The target was a histidine kinase domain-containing protein from Methanobacterium, possibly represented here by a single domain.

Target sequence: MAMIYEKLYQSPDLTHLNIKSYVESFVSNLFFLYGVETGTIQTQIEVSDIEMGIDTAIPLGLIINELVTNSLKYAFPEGAKEKKLKISLTKNGELFKLEIADNGVGILESELENPKTLGLQLVKNLVNQLNGTMNINVDNGTMVEVLFEELKYKKRI

Starting minibinder sequence: NRFNRFVLDLPEYGPIMYMKKYKEELKNLDEKDKEKIKELKDILDVLEEKYEKVMKRKEELKKQ

Backbone model:
């Protein structure tokens, strides 16, 4: 729990969260929750040094939760070797791109047609809340790409 | 918002926030909106599963 408070004390306020620190801590907490032993999954976290408001960071965190959890639960059957997971969040102009990719077995086409079983209904709802789009590519694993812009304060008025 | 600062990177924070949000949305839906009602109920099932995962983990930590 000290790590959680340390991140909060390092942030100047909730409208200017350091997103790299947030994503790194969040993923670490997920791995701990799911009992992922150090070194069993080669994990790349590539997050630009950007700041983000809480109204965008909260749905983003839940999207990451669902997508990373899907990889942890389903991508790597018993005995899988050289397991890889990539989490990337970059900004180009006003557009953010989230990528979550694994080198596992890939999402079955029947699972894509029933998004409830993978929590994809929730993810689609959150992406829509961010006025974004989502693409899923299955080629030697699963790659999910989410494009979105930061929610602006006055958009709600 | 001091509470949000302390818990933002916890895996249960999103589930808790969105369970409250979607339960409120569900209360306000017209019963004729059957597709949306089913969608929200299915989403709430996912969120409750995530919450329960965290609660089980917290229970394990208490036994140390």
């Amino acid at each position: 729990m000290a790590m959680i408070y340390e991140k909060l004390y390092q942030s100047p306020d909730l409208t200017h969260l350091n997103i790299k620190s947030y994503v790194e801590s969040f993923v670490s907490n997920l791995f701990f929750l799911y009992g992922v032993e150090t070194g069993t999954i080669q994990t790349q976290i590539e997050v630009s040094d950007i700041e983000m408001g809480i109204d965008t960071a909260i749905p983003l965190g839940l999207i990451i939760n669902e997508l990373v959890t899907n990889s942890l639960k389903y991508a790597f059957p018993e005995g899988a070797k050289e397991k890889k997971l990539k989490i990337s969040l970059t900004k180009n102009g006003e557009l953010f791109k989230l990528e979550i990719a694994d080198n596992g077995v890939g999402i079955l086409e029947s699972e894509l047609e029933n998004p409830k079983t993978l929590g994809l209904q929730l993810v689609k709802n959150l992406v829509n809340q961010l006025n974004g789009t989502m693409n899923i590519n299955v080629d030697n694993g699963t790659m999910v790409e989410v494009l979105f812009e930061e929610l602006k304060y006055k958009k709600r008025i | 918002n001091r509470f949000n600062r302390f818990v933002l990177d916890l895996p249960e924070y999103g589930p808790i926030m969105y369970m409250k949000k979607y339960k409120e949305e569900l209360k306000n839906l017209d019963e004729k909106d059957k597709e949306k009602i089913k969608e929200l109920k299915d989403i709430l099932d996912v969120l409750e599963e995530k919450y329960e995962k965290v609660m089980k983990r917290k229970e394990e930590l208490k036994k140390q």

All structures and binding effects described here were predicted computationally, and none was measured.

## Round 1: R5S

The R5S mutation ranked lower than the starting design. Arg5, in the binder's first helix, had rested against target Leu14, whereas serine made no lasting contact, and binder Tyr18 also lost its packing against target Gln129. Serine was probably too short to replace the hydrocarbon portion of arginine. The starting design remained the current lead.

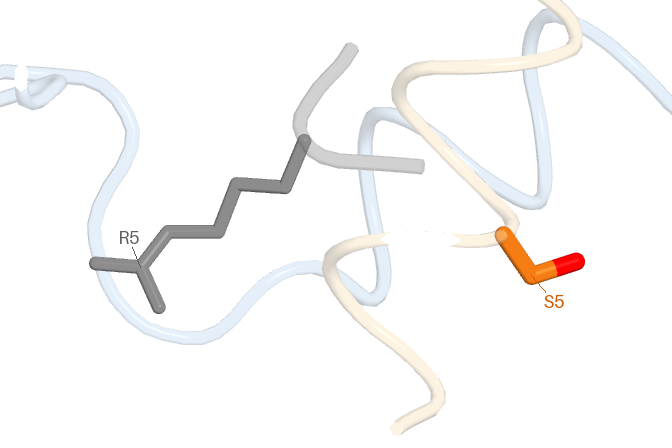
R5S, with the old binder overlaid on the new pose, the old side chain gray and the new one orange; target residues, blue in the close-ups, are too distant to appear here. The close-ups each come from a single predicted structure, whose polar contacts are dashed; the discussion ignores those that don't recur across predictions.

## Round 2: I43V

With I43V, in the second helix, the ranking was essentially unchanged. Binder Ile43 had lain against target Gln121, Leu122 and Asn125. Valine, one carbon smaller, no longer reached Asn125, and binder Tyr22 lost its hydrogen bond to that residue. New packing elsewhere, including binder Glu39 against target Gln121, may have compensated. The current lead kept isoleucine.

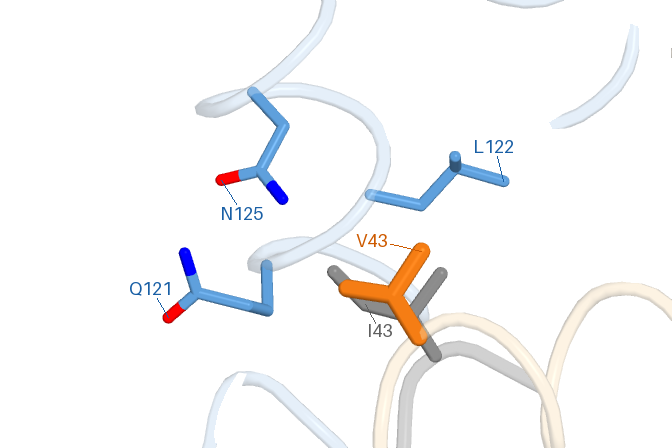
I43V beside target Gln121, Leu122 and Asn125.

## Round 3: K21R

The calculation disfavored K21R, and it was not retained. Lys21, in the binder's first helix, had only grazed target Gln129, while arginine formed a hydrogen bond to it, as did binder Tyr22. However, binder Leu8 left target Ile58, and binder Asp9 left target Tyr22 and Phe26. The added polar bonds apparently did not repay the packing lost further along the helix.

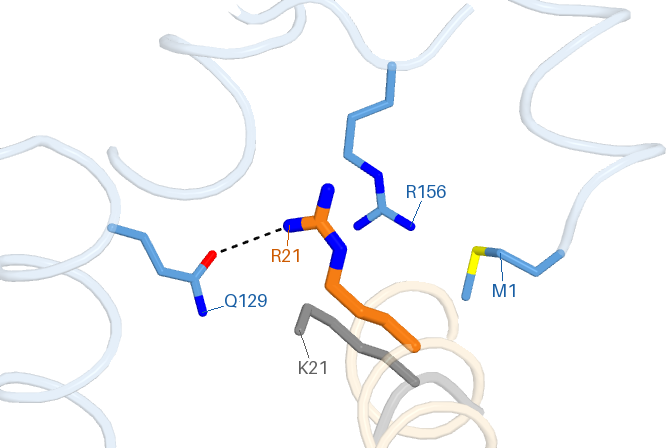
K21R with target Met1, Gln129 and Arg156.

## Round 4: R5E

The R5E variant was expected to be a weaker binder than the current lead. Like serine, glutamate gave up the contact with target Leu14 and found no stable replacement. Binder Tyr13, Ile16 and Met17 gained contacts near the target's N-terminus, but binder Leu8 separated from target Ile58. Glutamate's short, charged side chain may have offered too little nonpolar surface, and the mutation was dropped.

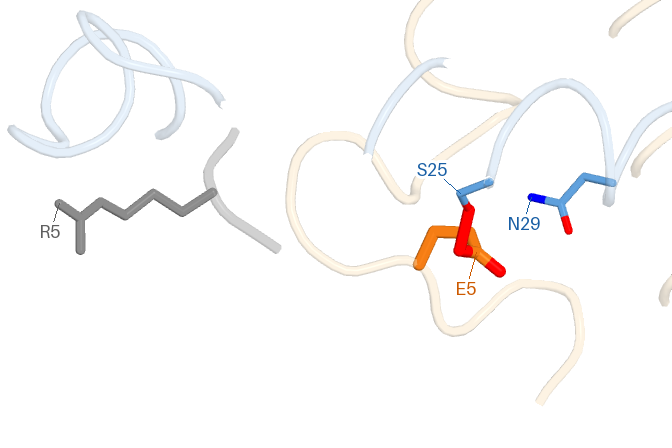
R5E near target Ser25 and Asn29, with the old binder overlaid on the new pose.

## Round 5: L47Y

L47Y ranked far lower and was discarded. Leu47, in the binder's second helix, had sat against target Leu62 and Leu122, a natural match between aliphatic side chains. With tyrosine, the complex could not be modelled reliably, so its contacts were unknown. A larger, rigid ring bearing a hydroxyl plausibly did not fit this hydrophobic site.

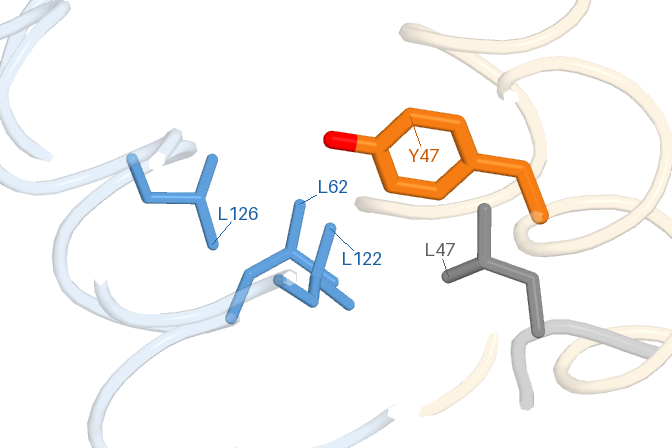
L47Y with target Leu62, Leu122 and Leu126.

## Round 6: K50M

K50M was disfavored relative to the current lead, which stayed in place. Lys50, in the binder's second helix, had formed a hydrogen bond with target Asn65 and a salt bridge with target Glu66. Methionine still lay against both and also reached target Leu62, but made neither polar interaction. The backbone hydrogen bond from binder Pro11 to target Asn65 also disappeared. Nonpolar bulk seemed an inadequate substitute for lysine's charged amine.

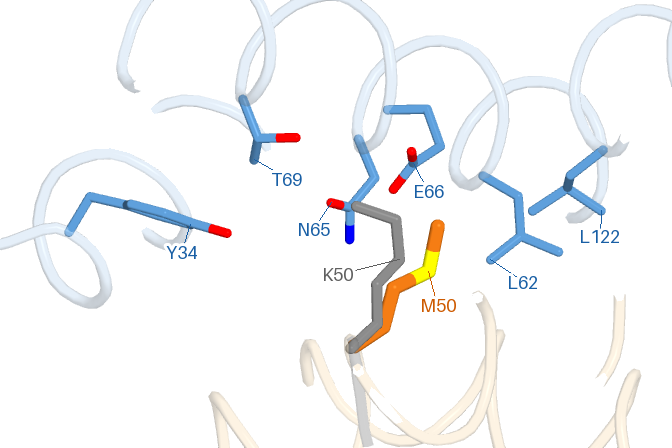
K50M among target residues including Leu62, Asn65 and Glu66.

## Round 7: L8Q

L8Q was predicted to be a much weaker binder and was set aside. In the binder's first helix, Leu8 had nestled against target Leu17, Ile54 and Ile58. The glutamine variant yielded no dependable binding arrangement. Those hydrophobic side chains offer no hydrogen-bonding partners to an amide, which likely made glutamine costly to bury there.

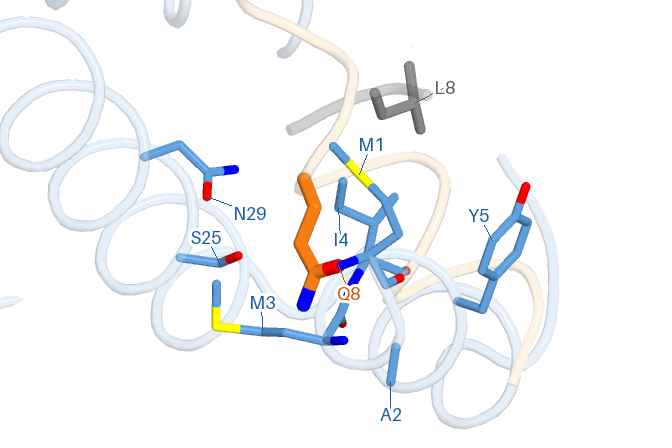
L8Q overlaid on the earlier design's pose, with target residues including Met1, Ile4, Tyr5, Ser25 and Asn29.

## Round 8: L10G

Replacing binder Leu10 with glycine, L10G, lowered the ranking. This first-helix leucine had only brushed target Met1, Phe26 and Asn29, and glycine made no persistent contact. Binder Leu8 also lost target Ile58, and binder Lys50 lost its hydrogen bond to target Asn65. Since the direct contacts had been so light, glycine's tendency to destabilize helices may have contributed. Leucine was kept.

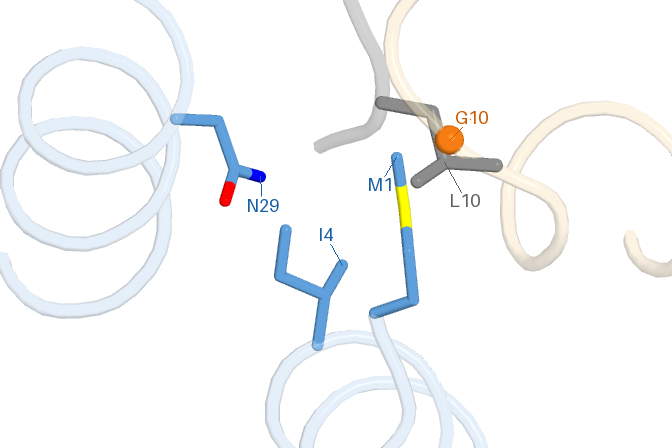
L10G near target Met1, Ile4 and Asn29.

## Round 9: K50E

The calculation strongly disfavored K50E, leaving the current lead unchanged. Binder Lys50 had paired with target Glu66 and donated a hydrogen bond to target Asn65; with glutamate, no trustworthy placement of the binder emerged. Reversing the charge presumably turned attraction to Glu66 into repulsion, which would explain a larger penalty than that of neutral methionine.

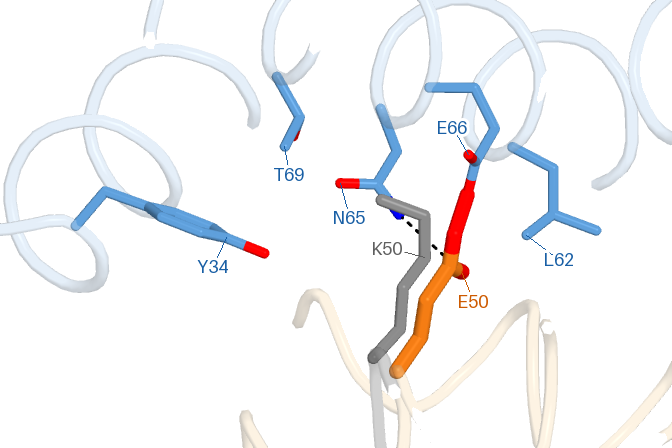
K50E with target residues including Asn65, Glu66 and Thr69.

## Round 10: R5L

R5L ranked about level with the current lead and was not adopted. Leucine exchanged the arginine's contact with target Leu14 for packing against target Ser21 and Tyr22, while binder Val7, Leu8 and Met17 gained contacts. Taken with the serine and glutamate results, this suggested that binder position 5 needed enough hydrocarbon to reach the target, with positive charge being optional.

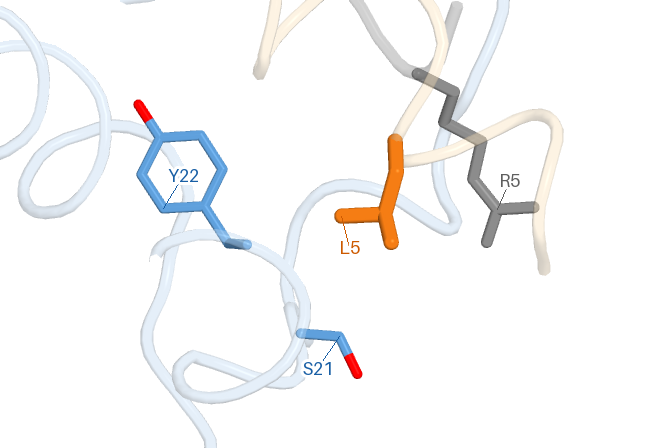
R5L beside target Ser21 and Tyr22, with the old binder overlaid on the new pose.

## Round 11: D42W

The D42W variant was expected to bind more weakly and was not kept. Asp42, in the binder's second helix, had formed a salt bridge with Lys116 in a target loop. Tryptophan instead leaned against target Gln121, which binder Ile43 ceased to contact. The large ring thus seemed to sacrifice a charge pair merely to take over a neighbor's packing partner.

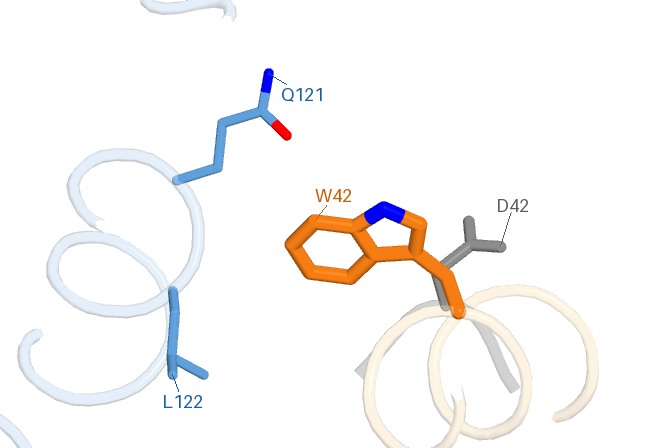
D42W with target Gln121 and Leu122, the old binder being overlaid on the new pose.

## Round 12: K50Q

K50Q ranked below the current lead, so lysine stayed. Glutamine touched target Asn65 and hydrogen-bonded to target Glu66, but could not reproduce the salt bridge. The binder shifted, bringing its Lys53 near the like-charged target Lys73 and drawing its Leu8 away from target Ile54 and Ile58. Together, the substitutions at binder position 50 implied that the positive charge mattered beyond packing or hydrogen bonding alone.

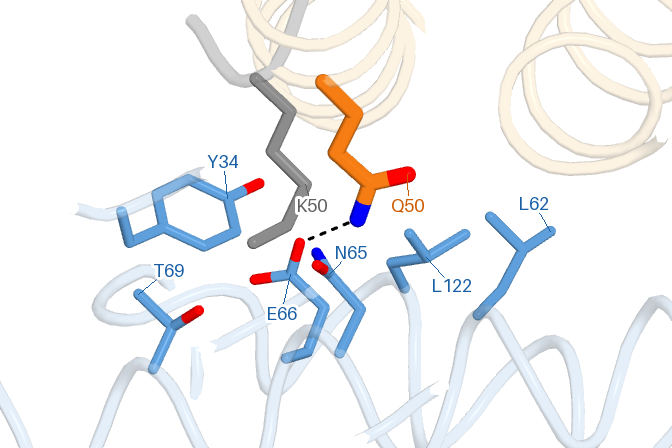
K50Q among target residues including Asn65, Glu66 and Thr69.

## Round 13: Y18S

A large drop in ranking followed Y18S, which was discarded. Tyr18, in the binder's first helix, had contacted target Leu62, Leu126 and Gln129 and hydrogen-bonded to Gln129. With serine, the binder's position on the target was uncertain. Although serine also carries a hydroxyl, it was probably too small either to cover the leucines or to reach the glutamine.

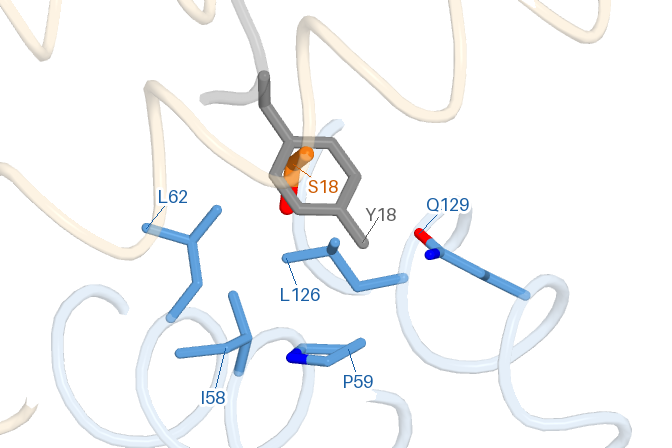
Y18S with target residues including Leu62, Leu126 and Gln129.

## Round 14: E39Y

E39Y was heavily disfavored by the calculation, and glutamate was retained. In the binder's second helix, Glu39 had accepted a hydrogen bond from target Asn125. The tyrosine variant gave no credible model of the complex. Losing that bond or crowding this largely polar surface could have been responsible, but the known contacts did not fully explain so large an effect.

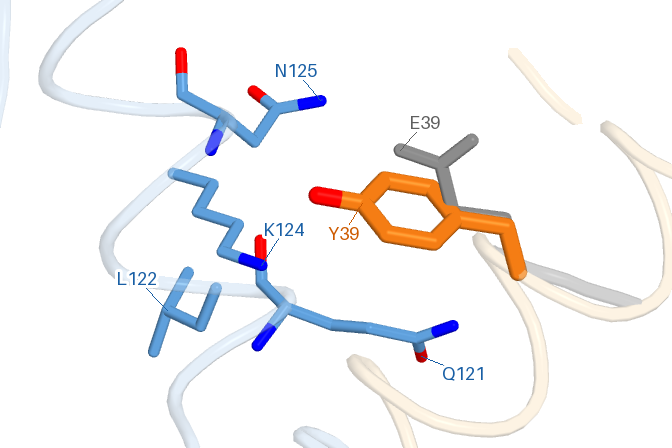
E39Y overlaid on the earlier design's pose, with target Gln121, Leu122, Lys124 and Asn125.

## Round 15: P11L

The P11L variant was expected to be a stronger binder and became the current lead. Pro11, within the binder's first helix, had touched target Asn29 and Leu33 and made a backbone hydrogen bond to target Asn65. Leucine lay against target Phe26 instead, and the binder shifted. Binder Phe6 gained target Leu14 and binder Val7 gained target Ser25 and Phe26, while binder Leu8 left target Ile54 and Ile58.

Proline lacks the backbone amide hydrogen needed for regular helical bonding. Its replacement may therefore have let the helix settle differently while also supplying a hydrophobic partner for the phenylalanine, although these effects could not be separated.

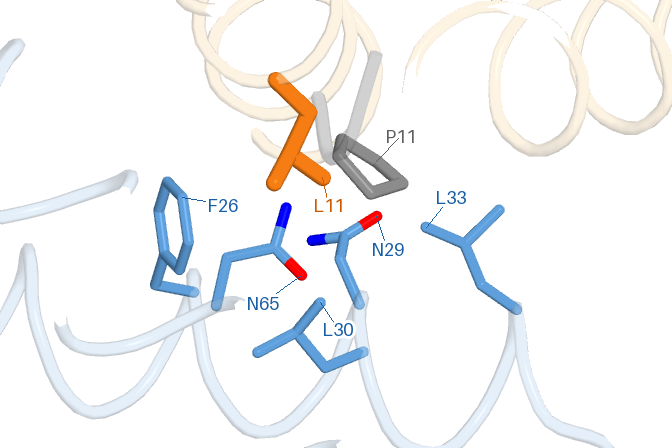
P11L with target residues including Phe26, Asn29, Leu33 and Asn65.

## Round 16: P15Y

Added to the current lead, which now carried Leu11, P15Y made no appreciable difference to the ranking. Tyrosine preserved this first-helix proline's contact with target Leu62 and added a hydrogen bond to target Asn65. However, binder Tyr18 lost its hydrogen bond to target Gln129, and binder Leu47 lost target Leu62. Gains and losses apparently cancelled, and Pro15 was kept.

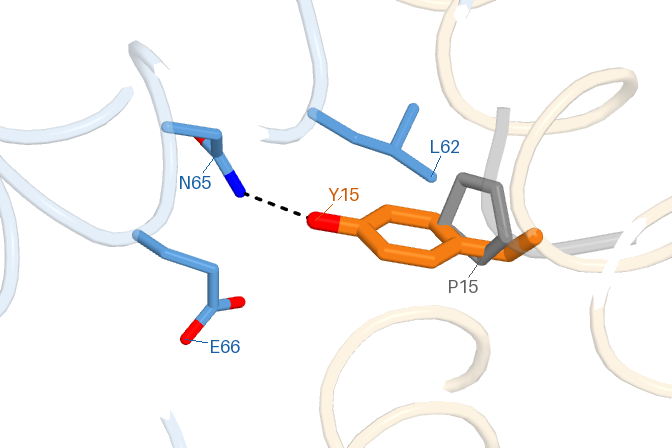
P15Y beside target Leu62, Asn65 and Glu66.

## Round 17: Y13F

Y13F ranked lower than the current lead and was not carried forward. In the binder's first helix, phenylalanine contacted target Ile4 and Leu8 just as tyrosine had. Elsewhere, binder Ile16 gained target Met1 and binder Lys53 lost target Leu33. These contacts offered no clear explanation for the cost of removing the hydroxyl.

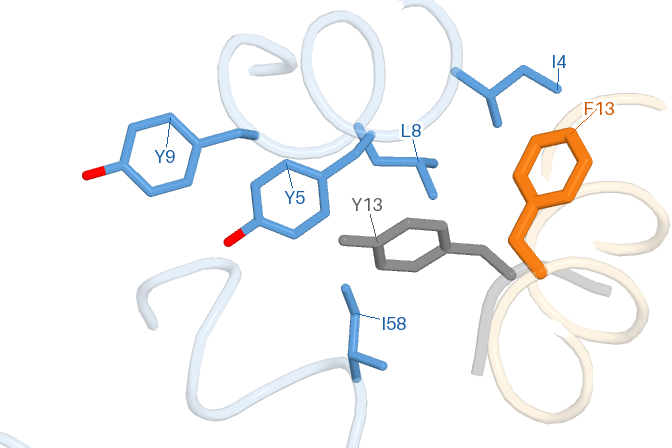
Y13F with target residues including Ile4, Leu8 and Ile58.

## Round 18: Y13K

The calculation was roughly indifferent to Y13K, so tyrosine remained. Lysine kept the contact with target Ile4 but not target Leu8. Binder Val54, Arg57 and Leu61 gained interactions around target Phe32 and Leu33, whereas binder Pro15 lost target Leu62. An aromatic ring thus appeared dispensable at binder position 13. A polar tip, shared by tyrosine and lysine but absent from phenylalanine, may have mattered more.

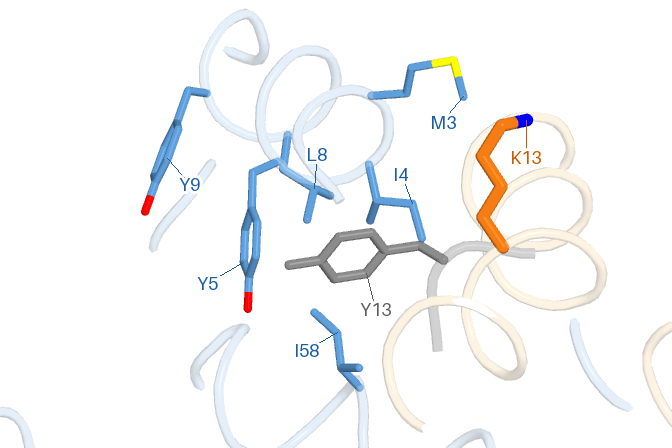
Y13K with target residues including Ile4, Tyr5 and Leu8.

## Round 19: V46T

V46T ranked higher and became the current lead. Val46, in the binder's second helix, had been in only marginal contact with target Glu66, Gly119 and Leu122, whereas threonine settled against Leu122. In the first helix, binder Phe3 gained target Leu14 and Asn18, and binder Asn4 hydrogen-bonded to target Ser25, although some packing by binder Leu10, Tyr13 and Pro15 was lost. Threonine resembles valine in shape, and its hydroxyl may have suited this partly polar site, though it showed no hydrogen bond to the target.

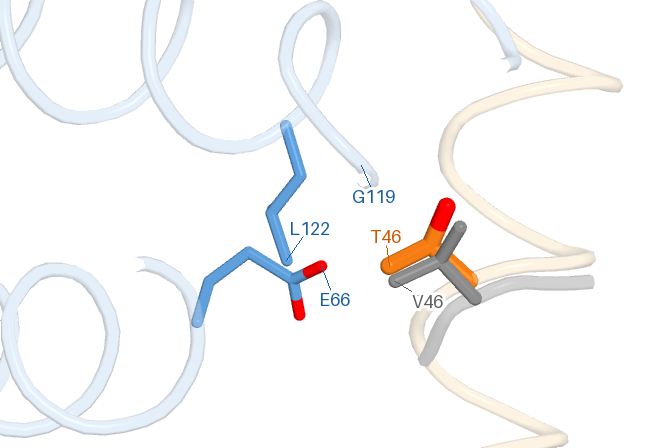
V46T with target Glu66, Gly119 and Leu122.

## The final design and the target's preferences

The best design combined P11L and V46T. It ranked far higher than the starting design, and its interface was predicted with confidence.

Final sequence: NRFNRFVLDLLEYGPIMYMKKYKEELKNLDEKDKEKIKELKDILDTLEEKYEKVMKRKEELKKQ

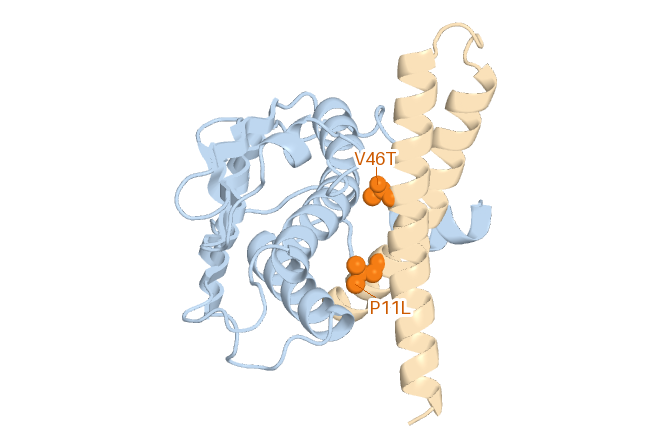
The final complex, with the target pale blue, the binder pale orange and the side chains that differ from the start shown as orange spheres.

The predictions favored a hydrophobic face on the binder's first helix. In the final model, binder Phe3, Phe6, Val7, Leu10 and Leu11 covered a surface including target Leu14, Leu17, Tyr22, Phe26, Ile54 and Ile58. Leucine was preferred to proline at binder position 11 and, in the starting design, to glutamine at 8 and glycine at 10. Binder Tyr18 supplied both a ring for target Leu62 and Leu126 and a hydrogen bond to target Gln129.

On the second helix, the predictions favored modestly sized side chains against target Leu122: isoleucine or valine at binder position 43, threonine at 46 and leucine at 47. Around these, they favored charged residues, with binder Lys50 facing target Glu66 and Asn65, Asp42 near target Lys116, and Glu39 near target Gln121 and Asn125. Binder Asp45 and Glu49 formed salt bridges with target Lys116 and Lys73, respectively, but were not varied.

The substitutions to avoid, according to the calculations, were bulky aromatics at binder positions 39, 42 and 47, loss or reversal of the charge at 50, and a small side chain at 18. They also disfavored serine or glutamate at binder position 5, phenylalanine at 13 and arginine at 21. An added hydrogen bond brought no predicted benefit when existing packing was lost alongside it at positions 15 and 21.